# Side-chain substitutions in a nanobody modelled against NreC

## The starting interface

The starting design is a nanobody placed against NreC, an oxygen regulatory protein from Bacillota, of which the sequence here may be a single domain.

Target: MLFDPGVTVKIVKAFNSINNEKQDKVEKDNDKLELLTAREKEVAKLIATGKSNKEICNLLFLTEGTVKNYVTRILEKLELNSRTELAVFISKGDI

Starting design: QVQLVESGGGVVQAGGSLRLSCAASGSTIDRYNTAWYRQAPGNVRRLVAAISAVDGATNYEDSVRGRFTISRDNAENTVSLQMNSLKPEDTAIYYCNVKGFDSRYGRILESWGQGTQVTVSS

This is the structural model for those sequences.
Amino acid sequence: MLFDPGVTVKIVKAFNSINNEKQDKVEKDNDKLELLTAREKEVAKLIATGKSNKEICNLLFLTEGTVKNYVTRILEKLELNSRTELAVFISKGDI
Amino acid sequence: QVQLVESGGGVVQAGGSLRLSCAASGSTIDRYNTAWYRQAPGNVRRLVAAISAVDGATNYEDSVRGRFTISRDNAENTVSLQMNSLKPEDTAIYYCNVKGFDSRYGRILESWGQGTQVTVSS
């Protein structure tokens, strides 16, 4: 079966585009982590290690309402929809 | 293991000032979130003021906001509570507390001081 050179170039371009999108996503995710304040990073790390809001409150000397607000702000900045997604996201990051 | 020793308590007239100090040993204070608690007679121990290890952010109980200032001195390895415009209801035993998180082992590290008495007379 002979490959059409034009089809081969399109396949290679599509493959490279997919790889570039994956690399761009990782770089974009790392850029999002830099949007977090030091305190937000601290809260995010505690969530990733399985700490509850109550444990976070106790450790950081914060109210439960304040911790909930941090979680909401972190999720918004990272464009995530849940605490579970946040824990996974942080486990892959370098913070 | 961090060890904490409070000092600076005493008897003072209403409107006066005191400065409490909490000296840490066994580890550096900058690794810990640090707080002052107080316990009035017949009451539970309550948070008064706290300072964050990572960014130095402070928070205060409403009744002391604007009158009390928590600060940390990493060079002296101390945390202080400047108490101004003291009121009789500030009378309590004041305790220094530190909390840290060791992410390598997933555990909370905590220590308390022995407490220092503050008495504010009318």
């Amino acid at each position: 079966m002979l490959f059409d050179p034009g089809v081969t170039v399109k396949i290679v371009k599509a493959f490279n585009s997919i790889n570039n999108e994956k690399q761009d996503k990782v770089e974009k995710d790392n850029d999002k982590l830099e949007l977090l304040t030091a305190r937000e990073k601290e809260v995010a790390k505690l969530i990733a290690t399985g700490k509850s809001n109550k444990e976070i409150c106790n450790l950081l000397f914060l109210t439960e309402g304040t911790v909930k607000n941090y979680v909401t702000r972190i999720l918004e900045k990272l464009e995530l929809n849940s605490r579970t997604e946040l824990a996974v996201f942080i486990s892959k990051g370098d913070i | 293991q961090v060890q904490l020793v409070e000092s600076g308590g005493g008897v003072v007239q209403a409107g006066g000032s005191l400065r409490l100090s909490c000296a840490a040993s066994g580890s550096t204070i900058d690794r810990y979130n640090t707080a002052w608690y107080r316990q009035a007679p017949g009451n539970v121990r309550r948070l008064v003021a706290a300072i964050s290890a990572v960014d130095g952010a402070t928070n205060y109980e409403d009744s002391v906001r604007g009158r009390f200032t928590i600060s940390r001195d990493n060079a002296e390895n101390t945390v202080s509570l400047q108490m101004n415009s003291l009121k009789p209801e500030d009378t309590a035993i004041y305790y220094c507390n530190v909390k840290g998180f060791d992410s390598r082992y997933g555990r909370i590290l905590e220590s308390w001081g022995q407490g220092t008495q503050v008495t504010v007379s009318s």

Both chains are numbered sequentially, without an antibody scheme. The nanobody surrounds F61, a target loop residue, with N33 and A35 of CDR1, framework Y37 and L47, A50 of CDR2 and K99 of CDR3. Binder N33, K99 and N59 hydrogen-bond to the target backbone at L59, N58 and F61, respectively. On one flank, CDR2 meets helical target residues A38, R39 and E42; on the other, CDR3 covers target K51 and L59.

Every structure and outcome here comes from prediction, with no assay behind it. Each trial substitutes binder residues in the best design so far, called the reference, and is compared with it.

## The F61 pocket and the CDR2 flank

Trial 1 combines A35L with V54I, and the predicted effect is strongly negative. Binder A35 lies against target F61, and V54 against target A38, R39 and E42; with both enlarged, no reliable complex emerges. Crowding is plausible, but either substitution could be responsible.

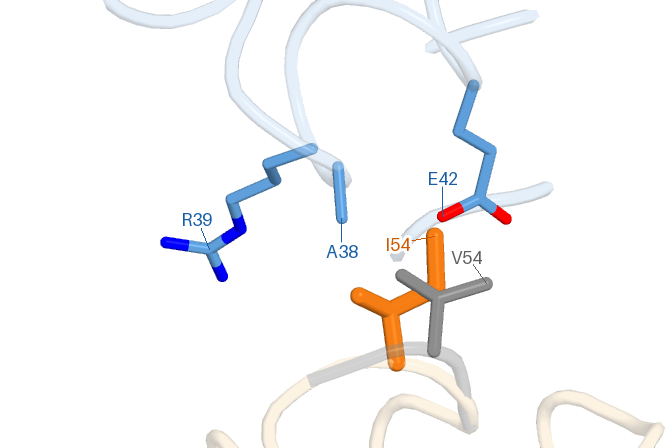
V54I beside target A38, R39 and E42, with the old side chain gray, the new one orange and target residues blue. These views use one predicted model apiece and draw its polar contacts as dashes; the description keeps to bonds found in a majority of the models.

Trial 2 introduces T28P, D55S and Y105R, which together outperform the start in silico and become the reference. Binder positions 28 and 105 make no stable target contact before or after. Where D55 only grazed target R39, S55 rests against target A38 and E42 and hydrogen-bonds to E42. Binder S52 also gains a bond to E42, A57 meets target R39 and I108 meets target N58, while V54 withdraws from A38 and E42 and K99 from target L59. Replacing a carboxylate near E42 with a hydroxyl probably helps, although D55S is not tested alone.

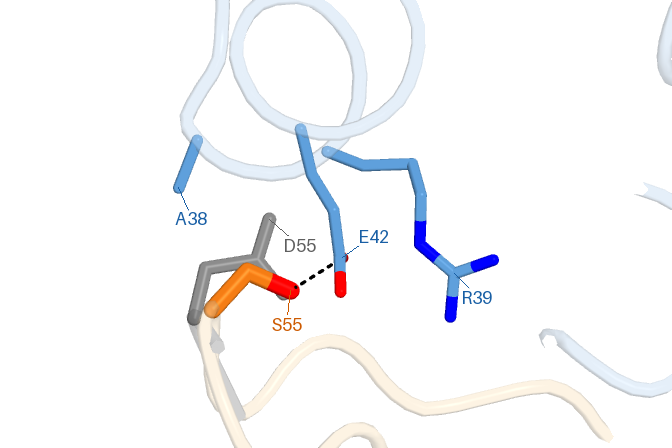
D55S near target A38, R39 and E42, with the old binder laid onto the new pose.

In trial 3, N33L, A50W and N97L rank far worse, leaving the binding mode unresolved. All three binder positions border target F61, N97 only marginally. Leucine cannot reproduce the hydrogen bond from N33 to the target L59 backbone, and tryptophan may fill space that F61 needs, but their effects cannot be separated.

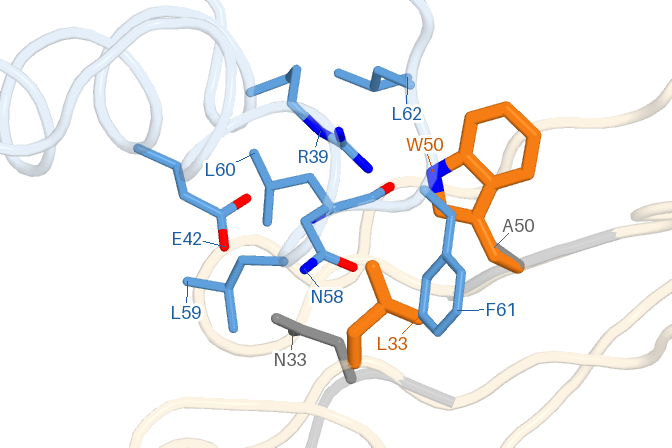
N33L and A50W laid onto the earlier pose, around target N58, L59, L60, F61 and L62.

Trial 4, with N33S, S55K and N97E, is predicted to be strongly deleterious and yields no dependable pose. Serine may be too short for the bond made by binder N33, lysine replaces the compact hydroxyl facing target E42, and glutamate brings charge near target F61. Any of these could contribute.

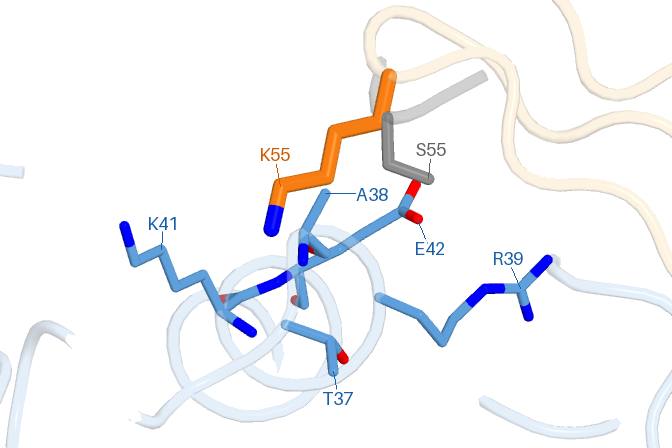
S55K laid onto the earlier pose, near target A38, R39, K41 and E42.

Trial 5 makes A35I alone, and the variant underperforms severely in silico. The alanine methyl touches target F61, whereas with isoleucine the model cannot settle on a complex. Since both residues are nonpolar, the likely problem is size: this wall of the pocket seems to have no room for a branched side chain, which would also account for trial 1.

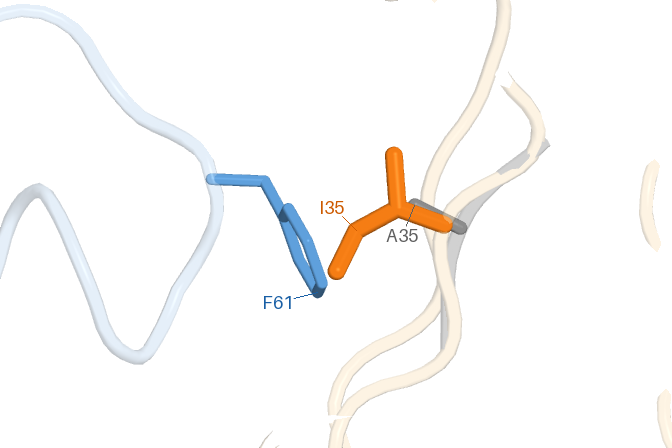
A35I laid onto the earlier pose, beside target F61.

For V54M, A57V and K99I in trial 6, the predicted effect is large and negative, with no trustworthy placement. Binder V54 now only brushes target E42, and A57 lies on target R39. K99 contacts target F61 and hydrogen-bonds to the side chain and backbone of target N58. Isoleucine lacks lysine's amino group, which makes K99I a suspect, though it is not isolated.

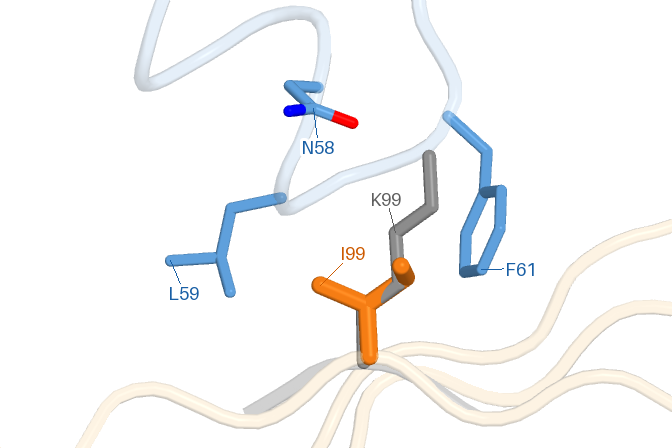
K99I laid onto the earlier pose, next to target N58, L59 and F61.

V54N, in trial 7, ranks worse. Asparagine touches target E42 as lightly as valine does, and binder S55 loses its packing against E42. The amide adds no hydrogen bond and may unsettle the CDR2 loop, although the contacts explain little.

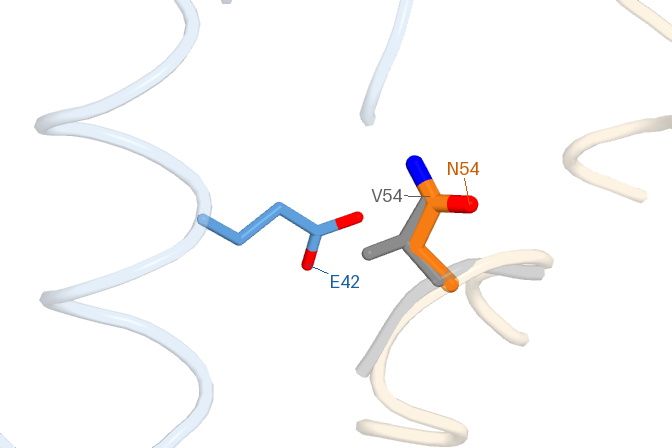
V54N beside target E42.

## CDR3 and the neighbouring CDR2 positions

Trial 8 tests G100R, which is predicted to be beneficial and joins the reference. Arginine, like glycine, makes only glancing contact with target L59, so the contacts do not explain the gain. Replacing a flexible glycine might steady CDR3.

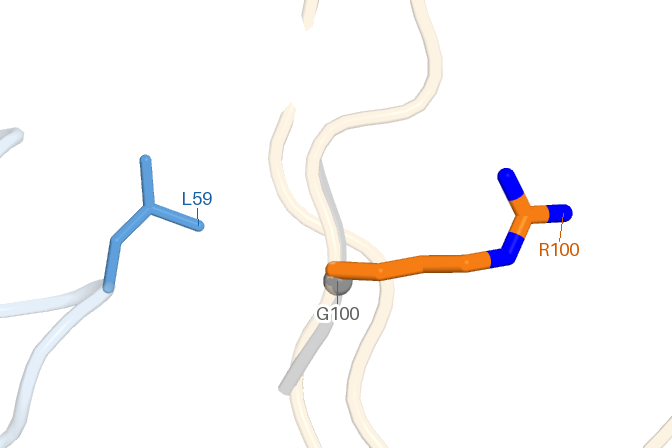
G100R beside target L59.

Trial 9 pairs A50I with R100K and ranks far worse, with no credible docking. R100K keeps the positive charge at the interface margin, whereas A50I enlarges a binder residue directly against target F61. Crowding at position 50 is the likelier cause and agrees with trial 3, though neither trial isolates it.

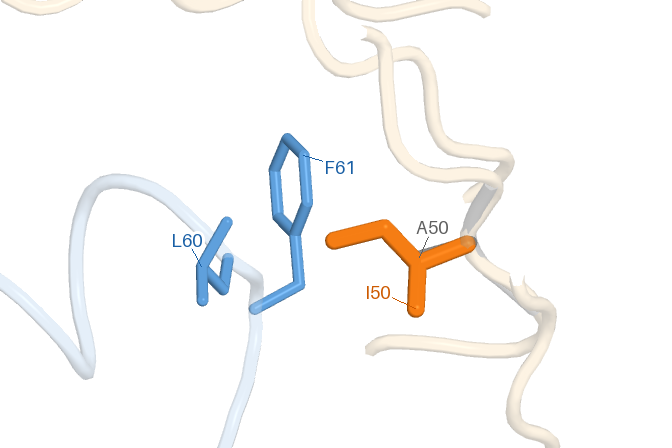
A50I laid onto the earlier pose, beside target L60 and F61.

In trial 10, S55R alone is predicted to be strongly deleterious. Binder S55 fits against target A38 and E42 and hydrogen-bonds to the latter; with arginine, the pose becomes uncertain. Arginine could in principle pair with E42, but its bulk, or repulsion from target R39, apparently outweighs that prospect. The lysine of trial 4 may suffer similarly.

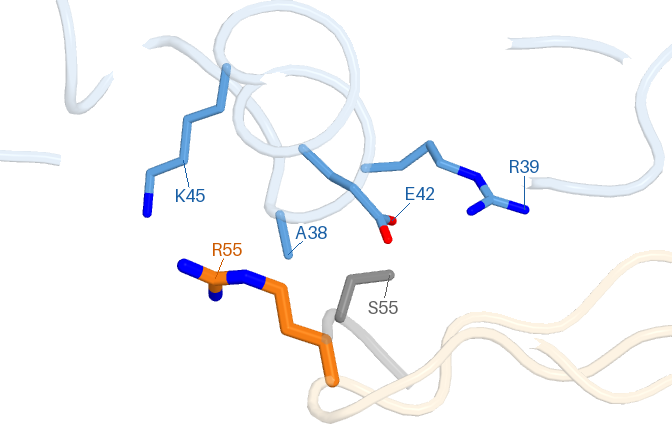
S55R laid onto the earlier pose, among target A38, R39, E42 and K45.

Trial 11 combines F101L and R107P, with a neutral predicted effect, so the reference stands. Leucine keeps phenylalanine's contacts with target K51 and L59, and binder position 107 has no consistent target contact as either residue. Binder S55 loses packing against target E42 at no evident cost.

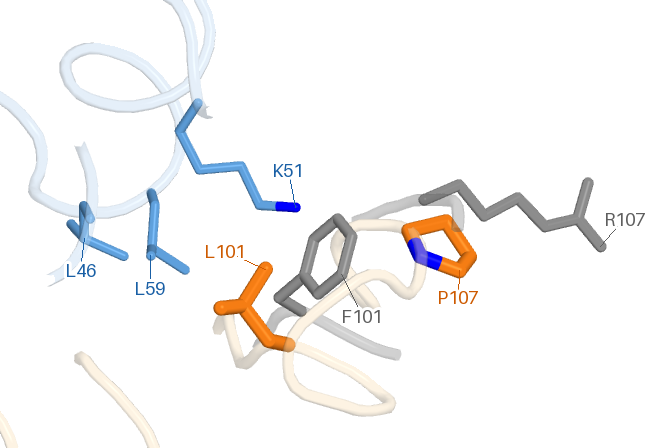
F101L and R107P, with target L46, K51 and L59.

F101L on its own, in trial 12, is also predicted to be neutral and is not retained. Leucine again lies against target K51 and L59, suggesting that this patch does not need an aromatic ring.

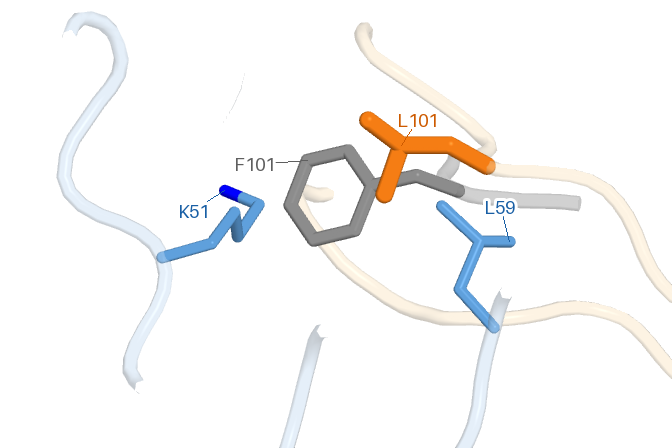
F101L against target K51 and L59.

Trial 13 brings together N33S, T34I and F101Q, which underperform heavily in silico and give no well-defined complex. Binder T34 only skims target F61, and glutamine puts a polar group where F101 meets target K51 and L59. N33S recurs from trial 4, again implicating the bond to the target L59 backbone without proving its role.

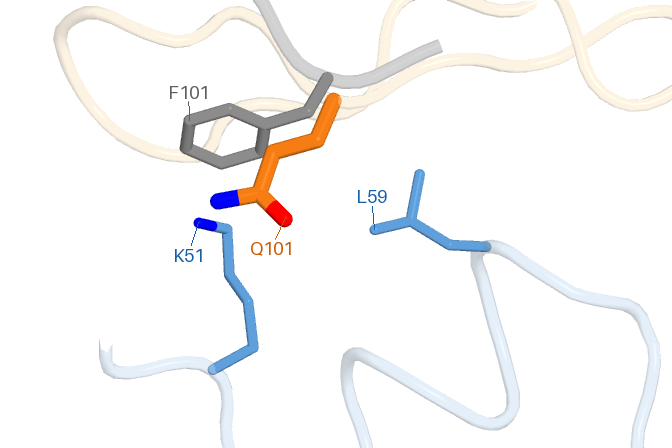
F101Q laid onto the earlier pose, near target K51 and L59.

With S52G, K99G and R100Y, trial 14 ranks far worse, and the binder cannot be placed reliably. The glycines remove the hydroxyl that binder S52 offers target E42 and the K99 side chain that reaches target N58 and F61. Tyrosine alters a marginal contact with target L59. The individual costs are unknown.

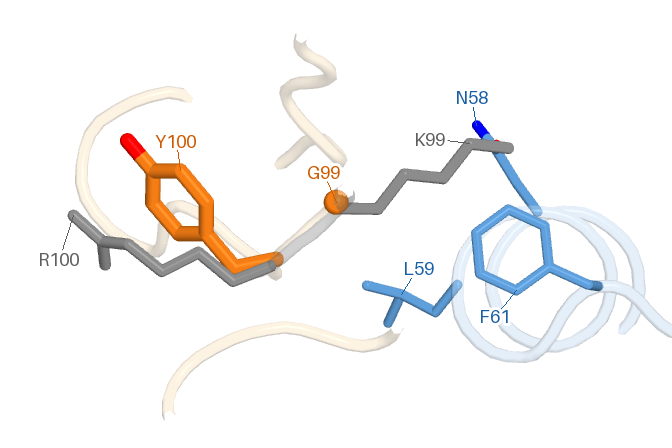
K99G and R100Y laid onto the earlier pose, near target N58, L59 and F61.

Trial 15 makes T34K, S52G and R100S; the predicted effect is sharply negative, without a convincing pose. Binder T34 and R100 have only slight target contact, so losing the bond between S52 and target E42 is the most direct explanation. However, lysine at 34 could disturb the fold, and R100S gives up the arginine favored in trial 8.

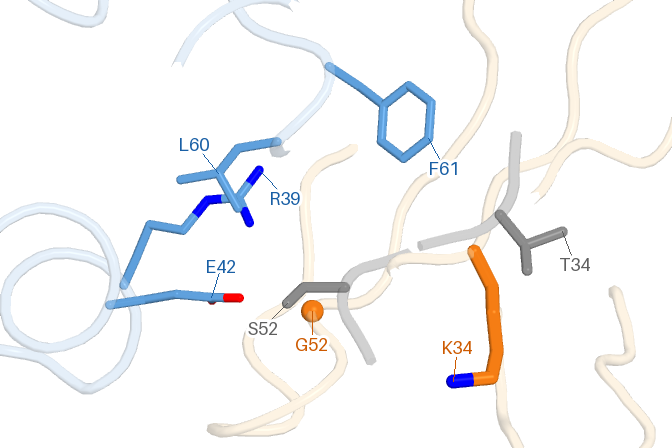
S52G and T34K, with target R39, E42, L60 and F61.

In trial 16, F101L with E110S outperforms the reference in silico and replaces it. Binder L101 preserves the contacts with target K51 and L59, while S55 loses packing against target E42. Because F101L alone is neutral, the gain probably comes from E110S or from the pairing. Neither residue at binder position 110 contacts the target steadily, so the mechanism is unclear.

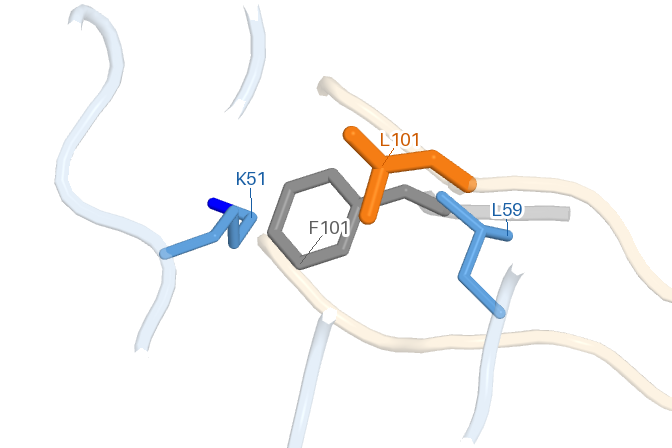
F101L next to target K51 and L59.

L101D, in trial 17, is predicted to be neutral, and leucine is kept. Aspartate trades packing on target K51 for a salt bridge and still touches target L59, while binder S55 regains packing on target E42. The ion pair may just offset the cost of desolvating a charge.

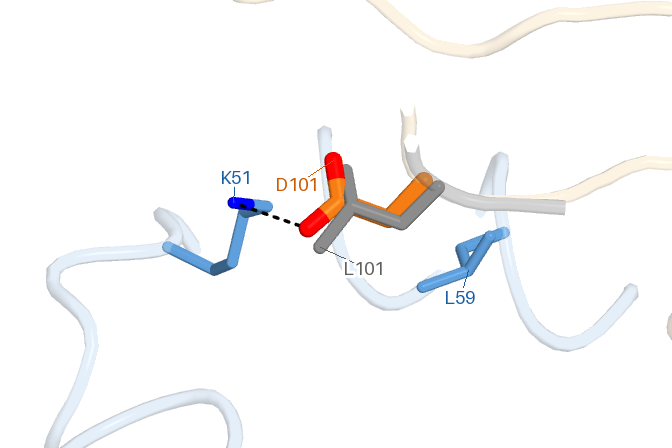
L101D with target K51 and L59.

Trial 18 combines L101W and I108S, which rank worse. Tryptophan lies on target K51 and E55 and leaves target L59. Serine exchanges the packing of binder I108 on target N58 and L59 for a hydrogen bond to N58. Binder K99 now packs on N58 but loses its bond to that side chain, and S55 regains packing on target E42. Uncovering the hydrophobic L59 is a plausible cause, to which both substitutions contribute.

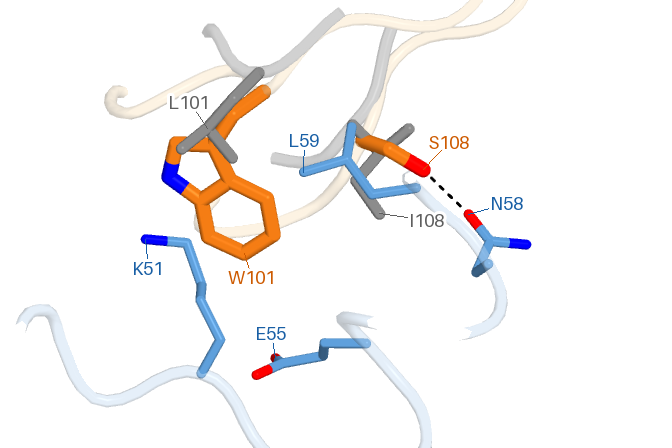
L101W and I108S, with target K51, E55, N58 and L59.

Trial 19, with S55H and N59F, is predicted to be strongly deleterious and produces no reliable arrangement. Histidine adds bulk where binder S55 meets target A38 and E42. Phenylalanine removes the amide with which binder N59, lying against target L62, bonds to the target F61 backbone. Either change could suffice.

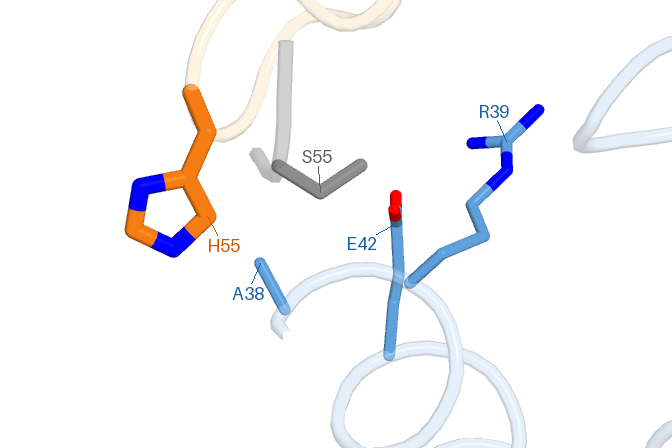
S55H laid onto the earlier pose, near target A38, R39 and E42.

## The resulting interface

The best design is that of trial 16, carrying T28P, D55S, G100R, F101L, Y105R and E110S. It ranks far better than the start, and its predicted interface is moderately confident.

Final design: QVQLVESGGGVVQAGGSLRLSCAASGSPIDRYNTAWYRQAPGNVRRLVAAISAVSGATNYEDSVRGRFTISRDNAENTVSLQMNSLKPEDTAIYYCNVKRLDSRRGRILSSWGQGTQVTVSS

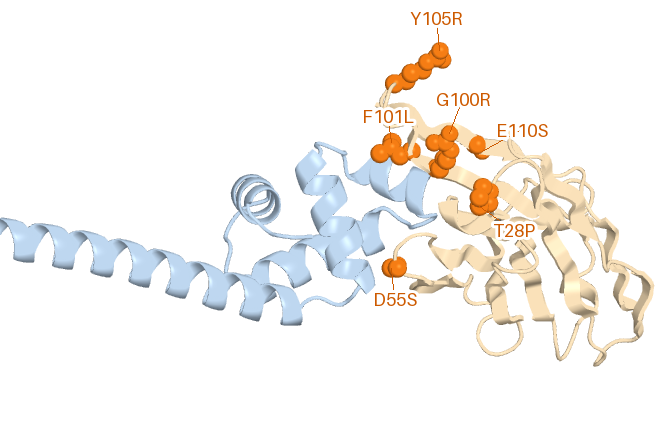
The final complex, with the target pale blue, the binder pale orange and side chains that differ from the start as orange spheres.

The predictions favor a binder that leaves room for target F61, with alanine at 35 and probably 50, alongside Y37, L47 and N97. They favor keeping binder N33, K99 and N59, whose polar side chains bond to the target between N58 and F61, although these are only changed in combination. Facing target E42, small hydroxyl side chains at binder 52 and 55 appear to suit best, with valine preferred to asparagine at 54.

Target L59 seems best kept covered by binder I108 and position 101, where phenylalanine, leucine and an aspartate paired with target K51 fare alike. Arginine at binder 100 and probably serine at 110 help for reasons the contacts do not reveal. The changes to avoid, on these predictions, are added bulk in the F61 pocket, a large side chain at binder 55 even when its charge complements E42, and loss of the hydrogen bonds to the target backbone.